Engineer: The target is flavin reductase from Bradyrhizobium: MIDAGRAIATATPETFREVSRKWASGIAVVTAVDSHGALFGTTMSAVVSLSISPLQYLICIDRKSNSLPAITSTGWFCINMLSSSQERIAMTFAKKGTDKFSAISYREGLNRLPIIQDVASYIICHLNSSFDGGDHVIIVGDVIEIGLHDASPLVYLNGRFNNG

The starting minibinder is: MAKVELTEEEKELFQKVFTQNKGDKEERKRFYKLLKKIFKKTKKGGYIQFEKDGKYYIYPLSKKTIKYLLKRLGFEELLQ

Computed backbone of the complex, before any changes:
């Protein structure tokens, strides 16, 4: 009985992260390009297939991310769902810094969006809507193009990268 | 939901005109005719799917995606 009150009273960022690590996820790099042609990329696991009719994906992006203005001003982004061999790419785009794209192999896709080579799949989206999500923004994208490859996905579970 | 199969010539045309945003006046006219044929087959919903170089590409054909594609290509008259 008393422990139920303790669980509510100890909900902290640390316990929130601990709980969240139990939810297995894929890992993606969301890429964008701004109106000046500058390239952006951000590693995230907050990627959800939202709708089949119409086809939509959802991402949650930190309000402080430099990718957010690029997405909102142009209306374009690419979800690069990494393969099991691409842990290093996930780590590269999780860091702050410049010139991340010189360290990886990518091609120019629709609307000059970077498409990372050899990903398990990618989804090019056009911005449909955005919603307040606390310290993040929920971005809903309409699916414009899908690329599929025969590769095992990179999985994140218990704070570790795994094979899918 | 209707799947549209493309000939090899049509795949090359699609890649050049749509994906790369290239193509001369005649190639763009041929692509316009190709799109009209595709839309007839997919008026109740559909998608374009093809394989190239061991990779699969899928283009959903919903009202929103069609509107975007036609605006990108300057073919707005096909919107009715």
């Amino acid at each position: 009985m008393i422990d139920a009150g303790r669980a509510i009273a100890t909900a902290t960022p640390e316990t929130f992260r601990e709980v969240s690590r139990k939810w297995a996820s894929g890992i993606a790099v969301v890429t964008a390009v701004d109106s000046h042609g500058a390239l952006f990329g951000t590693t995230m696991s907050a990627v959800v297939s939202l709708s089949i009719s119409p086809l939509q994906y959802l991402i949650c992006i930190d309000r402080k991310s430099n990718s957010l203005p690029a997405i909102t001003s142009t209306g374009w982004f690419c979800i690069n769902m990494l393969s099991s061999s691409q842990e290093r790419i996930a780590m590269t785009f999780a860091k702050k810094g410049t010139d991340k794209f010189s360290a990886i192999s990518y091609r120019e896709g629709l609307n000059r969006l970077p498409i990372i080579q050899d990903v398990a799949s990618y989804i090019i989206c056009h911005l449909n809507s955005s919603f307040d999500g606390g310290d993040h923004v929920i971005i809903v994208g309409d699916v414009i193009e899908i690329g599929l490859h025969d590769a095992s996905p990179l999985v994140y579970l218990n704070g570790r990268f795994n094979n899918g | 939901m209707a799947k549209v199969e493309l000939t090899e010539e049509e795949k090359e045309l699609f890649q050049k005109v749509f994906t790369q945003n290239k193509g001369d006046k005649e190639e763009r006219k041929r692509f316009y005719k190709l799109l009209k044929k595709i839309f007839k087959k997919t008026k109740k919903g559909g998608y374009i799917q093809f394989e190239k170089d061991g990779k699969y590409y899928i283009y959903p054909l919903s009202k929103k995606t069609i509107k975007y594609l036609l605006k990108r290509l300057g073919f707005e008259e096909l919107l009715q």

Analyst: All structures and outcomes here are a model's predictions, plausible but untested by experiment.

Engineer: What happens with glutamate in place of Tyr59 and asparagine in place of Lys64 on the binder?

Analyst: Predicted binding is weaker. Position 59 is on the binder's third strand and 64 on its third helix. Neither this mutant nor the start docks reliably, so contacts cannot explain the difference.

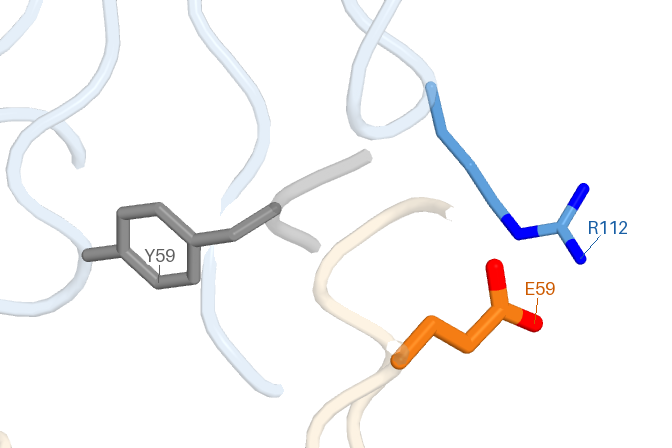
Glutamate in place of Tyr59 near target Arg112, with the old binder overlaid on the new pose, the old side chain gray, the new one orange and target residues blue. Only one of the repeated predictions is pictured each time, with dashes for its possible hydrogen bonds; a bond that most other predictions lack is treated as absent in the text.

Engineer: And phenylalanine in place of Tyr59, with arginine in place of Lys64?

Analyst: That is a predicted loss too, although it preserves the aromatic ring and the positive charge. The binder's placement remains uncertain.

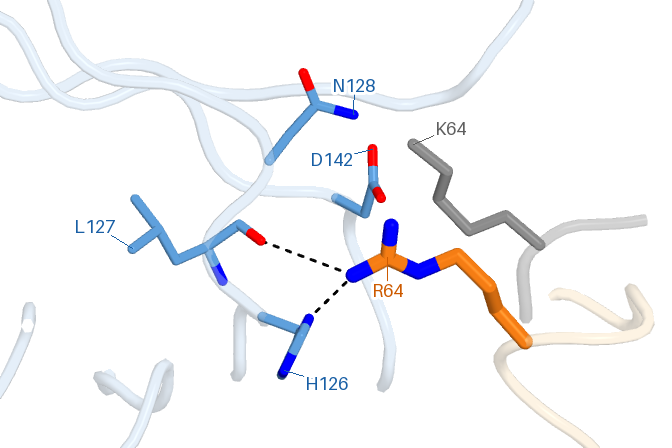
Arginine in place of Lys64, with target His126, Leu127, Asn128 and Asp142.

Engineer: What about tryptophan in place of Lys64 and alanine in place of Tyr68?

Analyst: Predicted binding is about the same. Moving aromatic bulk along the third helix yields no dependable pose, and the start remains the running best.

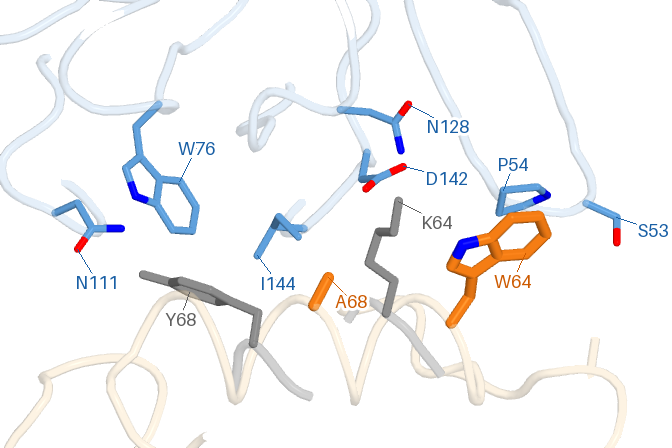
Tryptophan in place of Lys64 and alanine in place of Tyr68, with target residues including Trp76, Asn111 and Asp142.

Engineer: How does arginine in place of Tyr59 fare with phenylalanine in place of Pro60?

Analyst: The mutant is less likely to bind, by the model. Both substitutions are on the third strand, but there is no trustworthy interface to interpret.

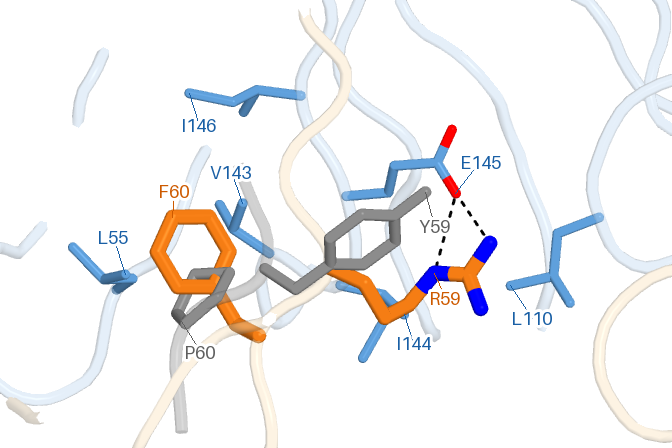
Arginine in place of Tyr59 and phenylalanine in place of Pro60, with target residues including Leu55, Ile144 and Glu145.

Engineer: Suppose tyrosine in place of Ile58 accompanies arginine in place of Tyr59?

Analyst: Again a predicted loss, with the pose unresolved. Every mutant replacing Tyr59 fares worse, which suggests the tyrosine is useful, though none changes it alone.

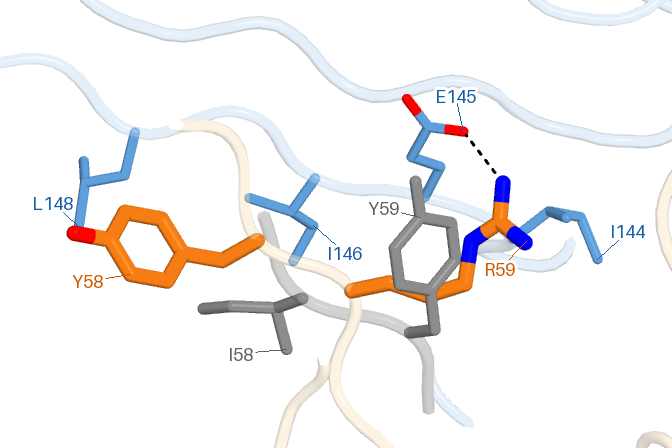
Tyrosine in place of Ile58 and arginine in place of Tyr59, with target Ile144, Glu145, Ile146 and Leu148.

Engineer: What of arginine in place of both Lys55 and Tyr57?

Analyst: Binding is predicted to weaken. The third strand trades a ring for extra positive charge, and without a settled pose the cause stays unclear.

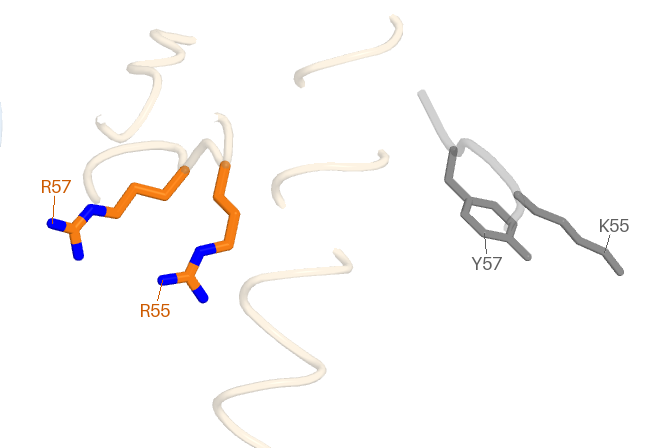
Arginine in place of Lys55 and Tyr57, with the old binder overlaid on the new pose and no target residue near enough to draw.

Engineer: And tyrosine in place of Lys55, with serine in place of Lys64?

Analyst: This is a predicted gain, and it becomes the running best. The binder now has a defined pose. Its Tyr55 hydrogen-bonds to the backbone of target Asp118 and Val119 and rests against target Tyr122, Gly147, Leu148 and His149. Binder Ser64 touches target Asp142. A ring tipped with a hydroxyl plausibly suits the site around position 55 better than a flexible lysine, but the two substitutions cannot be credited separately.

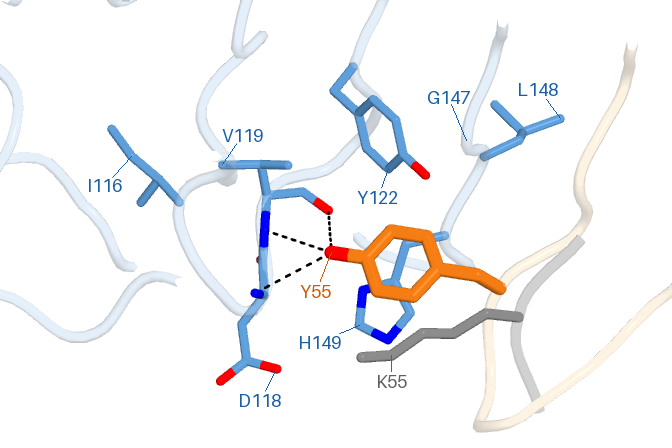
Tyrosine in place of Lys55, with target residues including Asp118, Val119, Tyr122 and His149.

Engineer: From there, what about tyrosine in place of Ile58 and tryptophan in place of Tyr68?

Analyst: Predicted binding is stronger, so both carry forward. Tyr58 keeps the backbone pairing with target Ile146 and adds packing against that residue and target Leu55. Trp68 extends its position's reach from target His126 to Trp76 and Asn111. Binder Leu69 also meets target Trp76, and binder Arg72 hydrogen-bonds to target Asn111. The larger side chains may help by covering more surface.

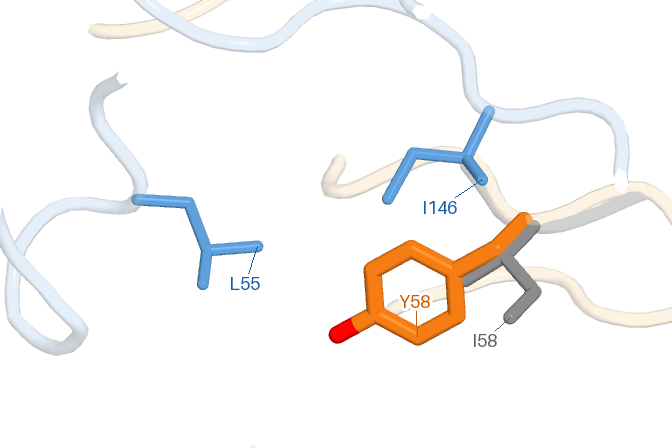
Tyrosine in place of Ile58, with target Leu55 and Ile146.

Engineer: What comes of asparagine in place of Pro60, isoleucine in place of Trp68 and glutamate in place of Arg72?

Analyst: By the model, this mutant is more likely to bind, making it the running best. Pro60 lies against target Leu55, Val143 and Ile144, whereas Asn60 hydrogen-bonds to the Val143 backbone and pairs backbone to backbone with Ile144. Proline has no backbone NH, so replacing it may let the strand pairing extend.

Ile68 retains target Trp76 and His126 but gives up Asn111. Glu72 keeps the bond to target Asn111 and touches Trp76, which binder Leu69 leaves. Binder Phe18, Thr19 and Asn21 also gain contacts with target Glu145, Arg107 and Gly109, respectively, so the cause may be spread widely.

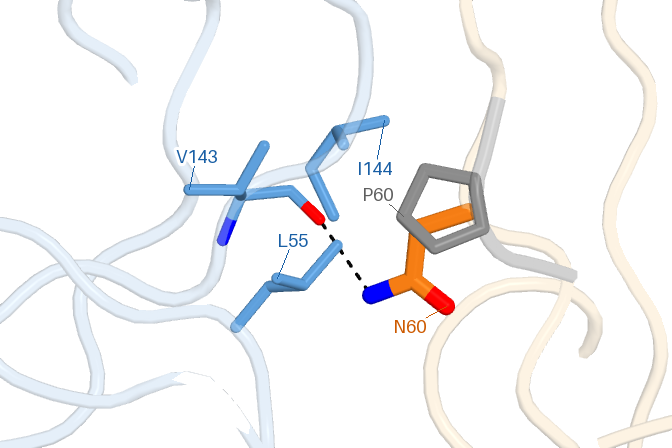
Asparagine in place of Pro60, with target Leu55, Val143 and Ile144.

Engineer: How about serine in place of Thr19 and lysine in place of Glu72?

Analyst: The pair gives a predicted loss. On the first helix, Ser19 still bonds to target Glu145, but its backbone bond shifts from target Arg107 to Leu110. Lys72 touches target Asn111 without the hydrogen bond and leaves Trp76. Binder Asn21 loses target Gly109, and binder Tyr55 loses target Leu148. Either substitution could be responsible.

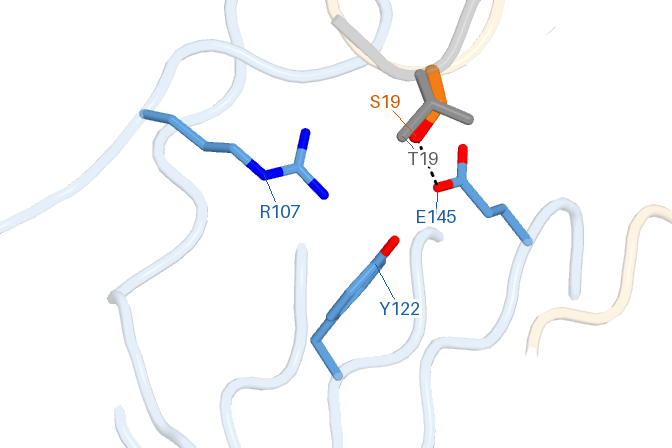
Serine in place of Thr19, with target Arg107, Tyr122 and Glu145.

Engineer: And tryptophan in place of Phe18, with isoleucine in place of Tyr58?

Analyst: Binding is predicted to strengthen, and both enter the running best. Where Phe18 only leans on target Glu145, Trp18 hydrogen-bonds to it and packs against target Leu110, a combination that suits a large ring with an NH donor. Ile58 keeps its hold on target Ile146 but releases target Leu55, which Tyr47 on the binder's second strand takes up. The gain comes despite lost bonds from binder Asn21 to target Gly109 and binder Tyr55 to target Val119.

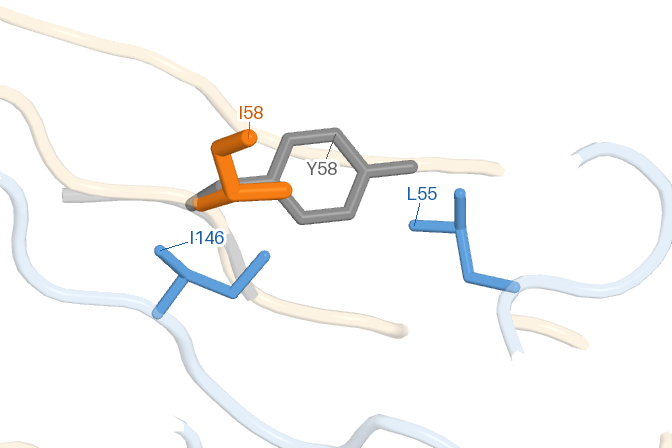
Isoleucine in place of Tyr58, with target Leu55 and Ile146.

Engineer: What happens with leucine in place of Asn60, threonine in place of Glu72 and phenylalanine in place of Leu73?

Analyst: Predicted binding is weaker. Leu60 keeps the backbone pairing with target Ile144 and touches target Leu55 and Val143, but its side chain cannot bond to the Val143 backbone. The shorter Thr72 loses target Asn111, while Phe73 stays on target Leu110. Packing elsewhere is both gained and lost. Giving up the polar contacts may be part of the cost.

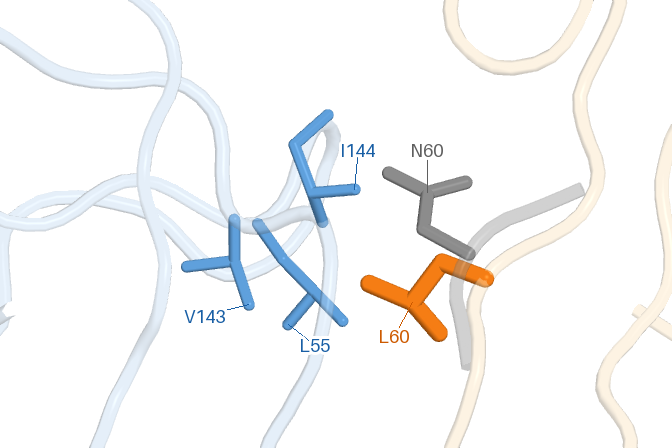
Leucine in place of Asn60, with target Leu55, Val143 and Ile144.

Engineer: What about isoleucine in place of Gly54, alanine in place of Tyr55 and serine in place of Tyr56?

Analyst: That is a large predicted loss, and the model can no longer place the binder reliably. In the running best, the loop residue Gly54 skims the target, Tyr55 rests on target His149, and Tyr56 pairs with the backbone of target Leu148. Removing both rings while adding bulk to the loop may unsettle this end of the strand.

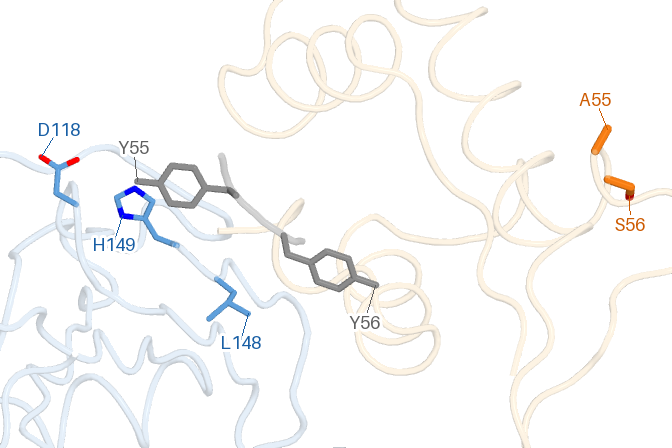
Alanine in place of Tyr55 and serine in place of Tyr56, overlaid on the earlier design's pose, with target Asp118, Leu148 and His149.

Engineer: And aspartate in place of Gly54, threonine in place of Tyr56, valine in place of Leu69 and lysine in place of Gln80?

Analyst: The model finds this mutant more likely to bind, and it becomes the running best. Thr56 keeps the backbone pairing with target Leu148 and now packs against it too; threonine's preference for strands may help. Asp54 still only grazes the target, Val69 stays on target Leu110, and Lys80 makes no lasting contact. Binder Tyr47 gains a bond to the backbone of target Leu55, and binder Tyr55 meets target Gly147. No single substitution can be given the credit.

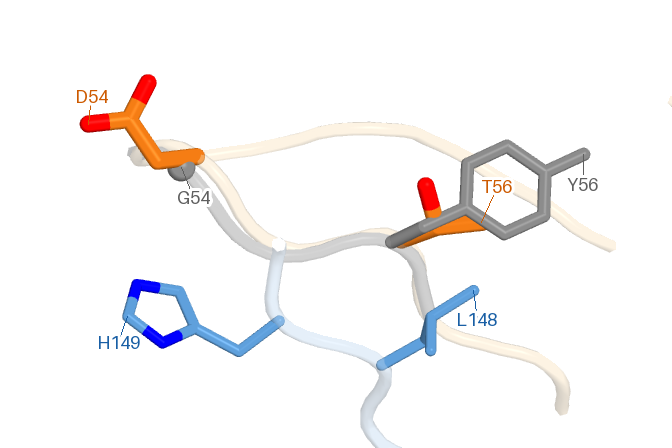
Threonine in place of Tyr56 and aspartate in place of Gly54, with target Leu148 and His149.

Engineer: How do glycine in place of Asp54 and isoleucine in place of both Tyr57 and Thr65 fare?

Analyst: Together they bring a predicted loss. Gly54 remains peripheral, Ile65 keeps the contact with target Ile144, and position 57 shifts from target Gly147 to Glu145. Binder Tyr55 regains bonds to target Asp118 and Val119, but binder Trp18, Thr19 and Tyr47 lose theirs to target Glu145, Arg107 and Leu55, which may outweigh that.

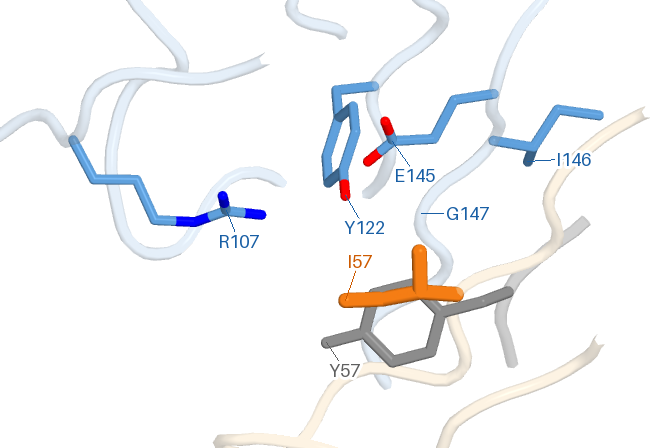
Isoleucine in place of Tyr57, with target residues including Tyr122, Glu145 and Gly147.

Engineer: What of leucine in place of Tyr55, valine in place of Ile58 and leucine in place of Val69?

Analyst: Predicted binding is much weaker. The binder's Leu55 keeps target Leu148 and His149 but loses Gly147. The smaller Val58 retains the backbone bond to target Ile146 without the packing, and Leu69 still meets target Leu110. Binder Tyr47 lets go of target Leu55, and binder Thr19 loses its bond to target Arg107. Thinner packing along the strand plausibly loosens the wider interface.

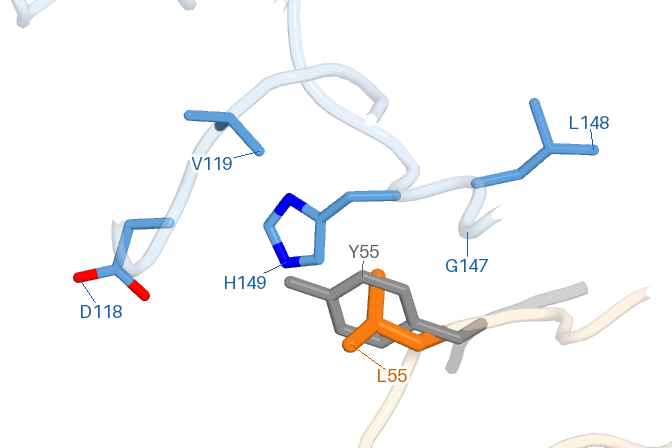
Leucine in place of Tyr55, with target residues including Gly147, Leu148 and His149.

Engineer: Which design is best overall?

Analyst: The mutant that adds Asp54, Thr56, Val69 and Lys80, with predicted binding far stronger than the start's: MAKVELTEEEKELFQKVWTQNKGDKEERKRFYKLLKKIFKKTKKGGYIQFEKDDYTYIYNLSKSTIKIVLKELGFEELLK

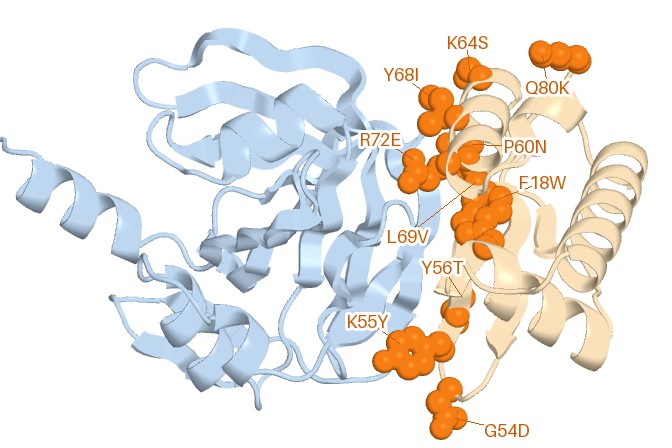
The whole final complex, with the target pale blue, the binder pale orange and side chains that differ from the start as orange spheres.

Engineer: What does this target want from a binder?

Analyst: The predictions favor a binder strand paired with the target's backbone, through binder Thr56, Ile58 and Asn60 opposite target Leu148, Ile146 and Ile144. Along that strand they favor tyrosines at 55, 57 and 59, enough hydrophobic bulk at 58 to pack, and a polar side chain at 60 that can bond to target Val143.

Around it, binder Trp18 offers a ring and a hydrogen bond to target Glu145, and joins the nonpolar Val69 and Leu73 on target Leu110. Binder Ile68 and the long, polar Glu72 cover target Trp76, with Glu72 also reaching Asn111. Binder Thr19, Tyr47 and Thr65 hold target Arg107, Leu55 and Ile144.

The predictions disfavor stripping the tyrosines from 55, 57 or 59, shrinking Ile58, putting proline or leucine at 60, and replacing Glu72 with lysine or threonine. Since every mutant combines substitutions, each preference remains an inference.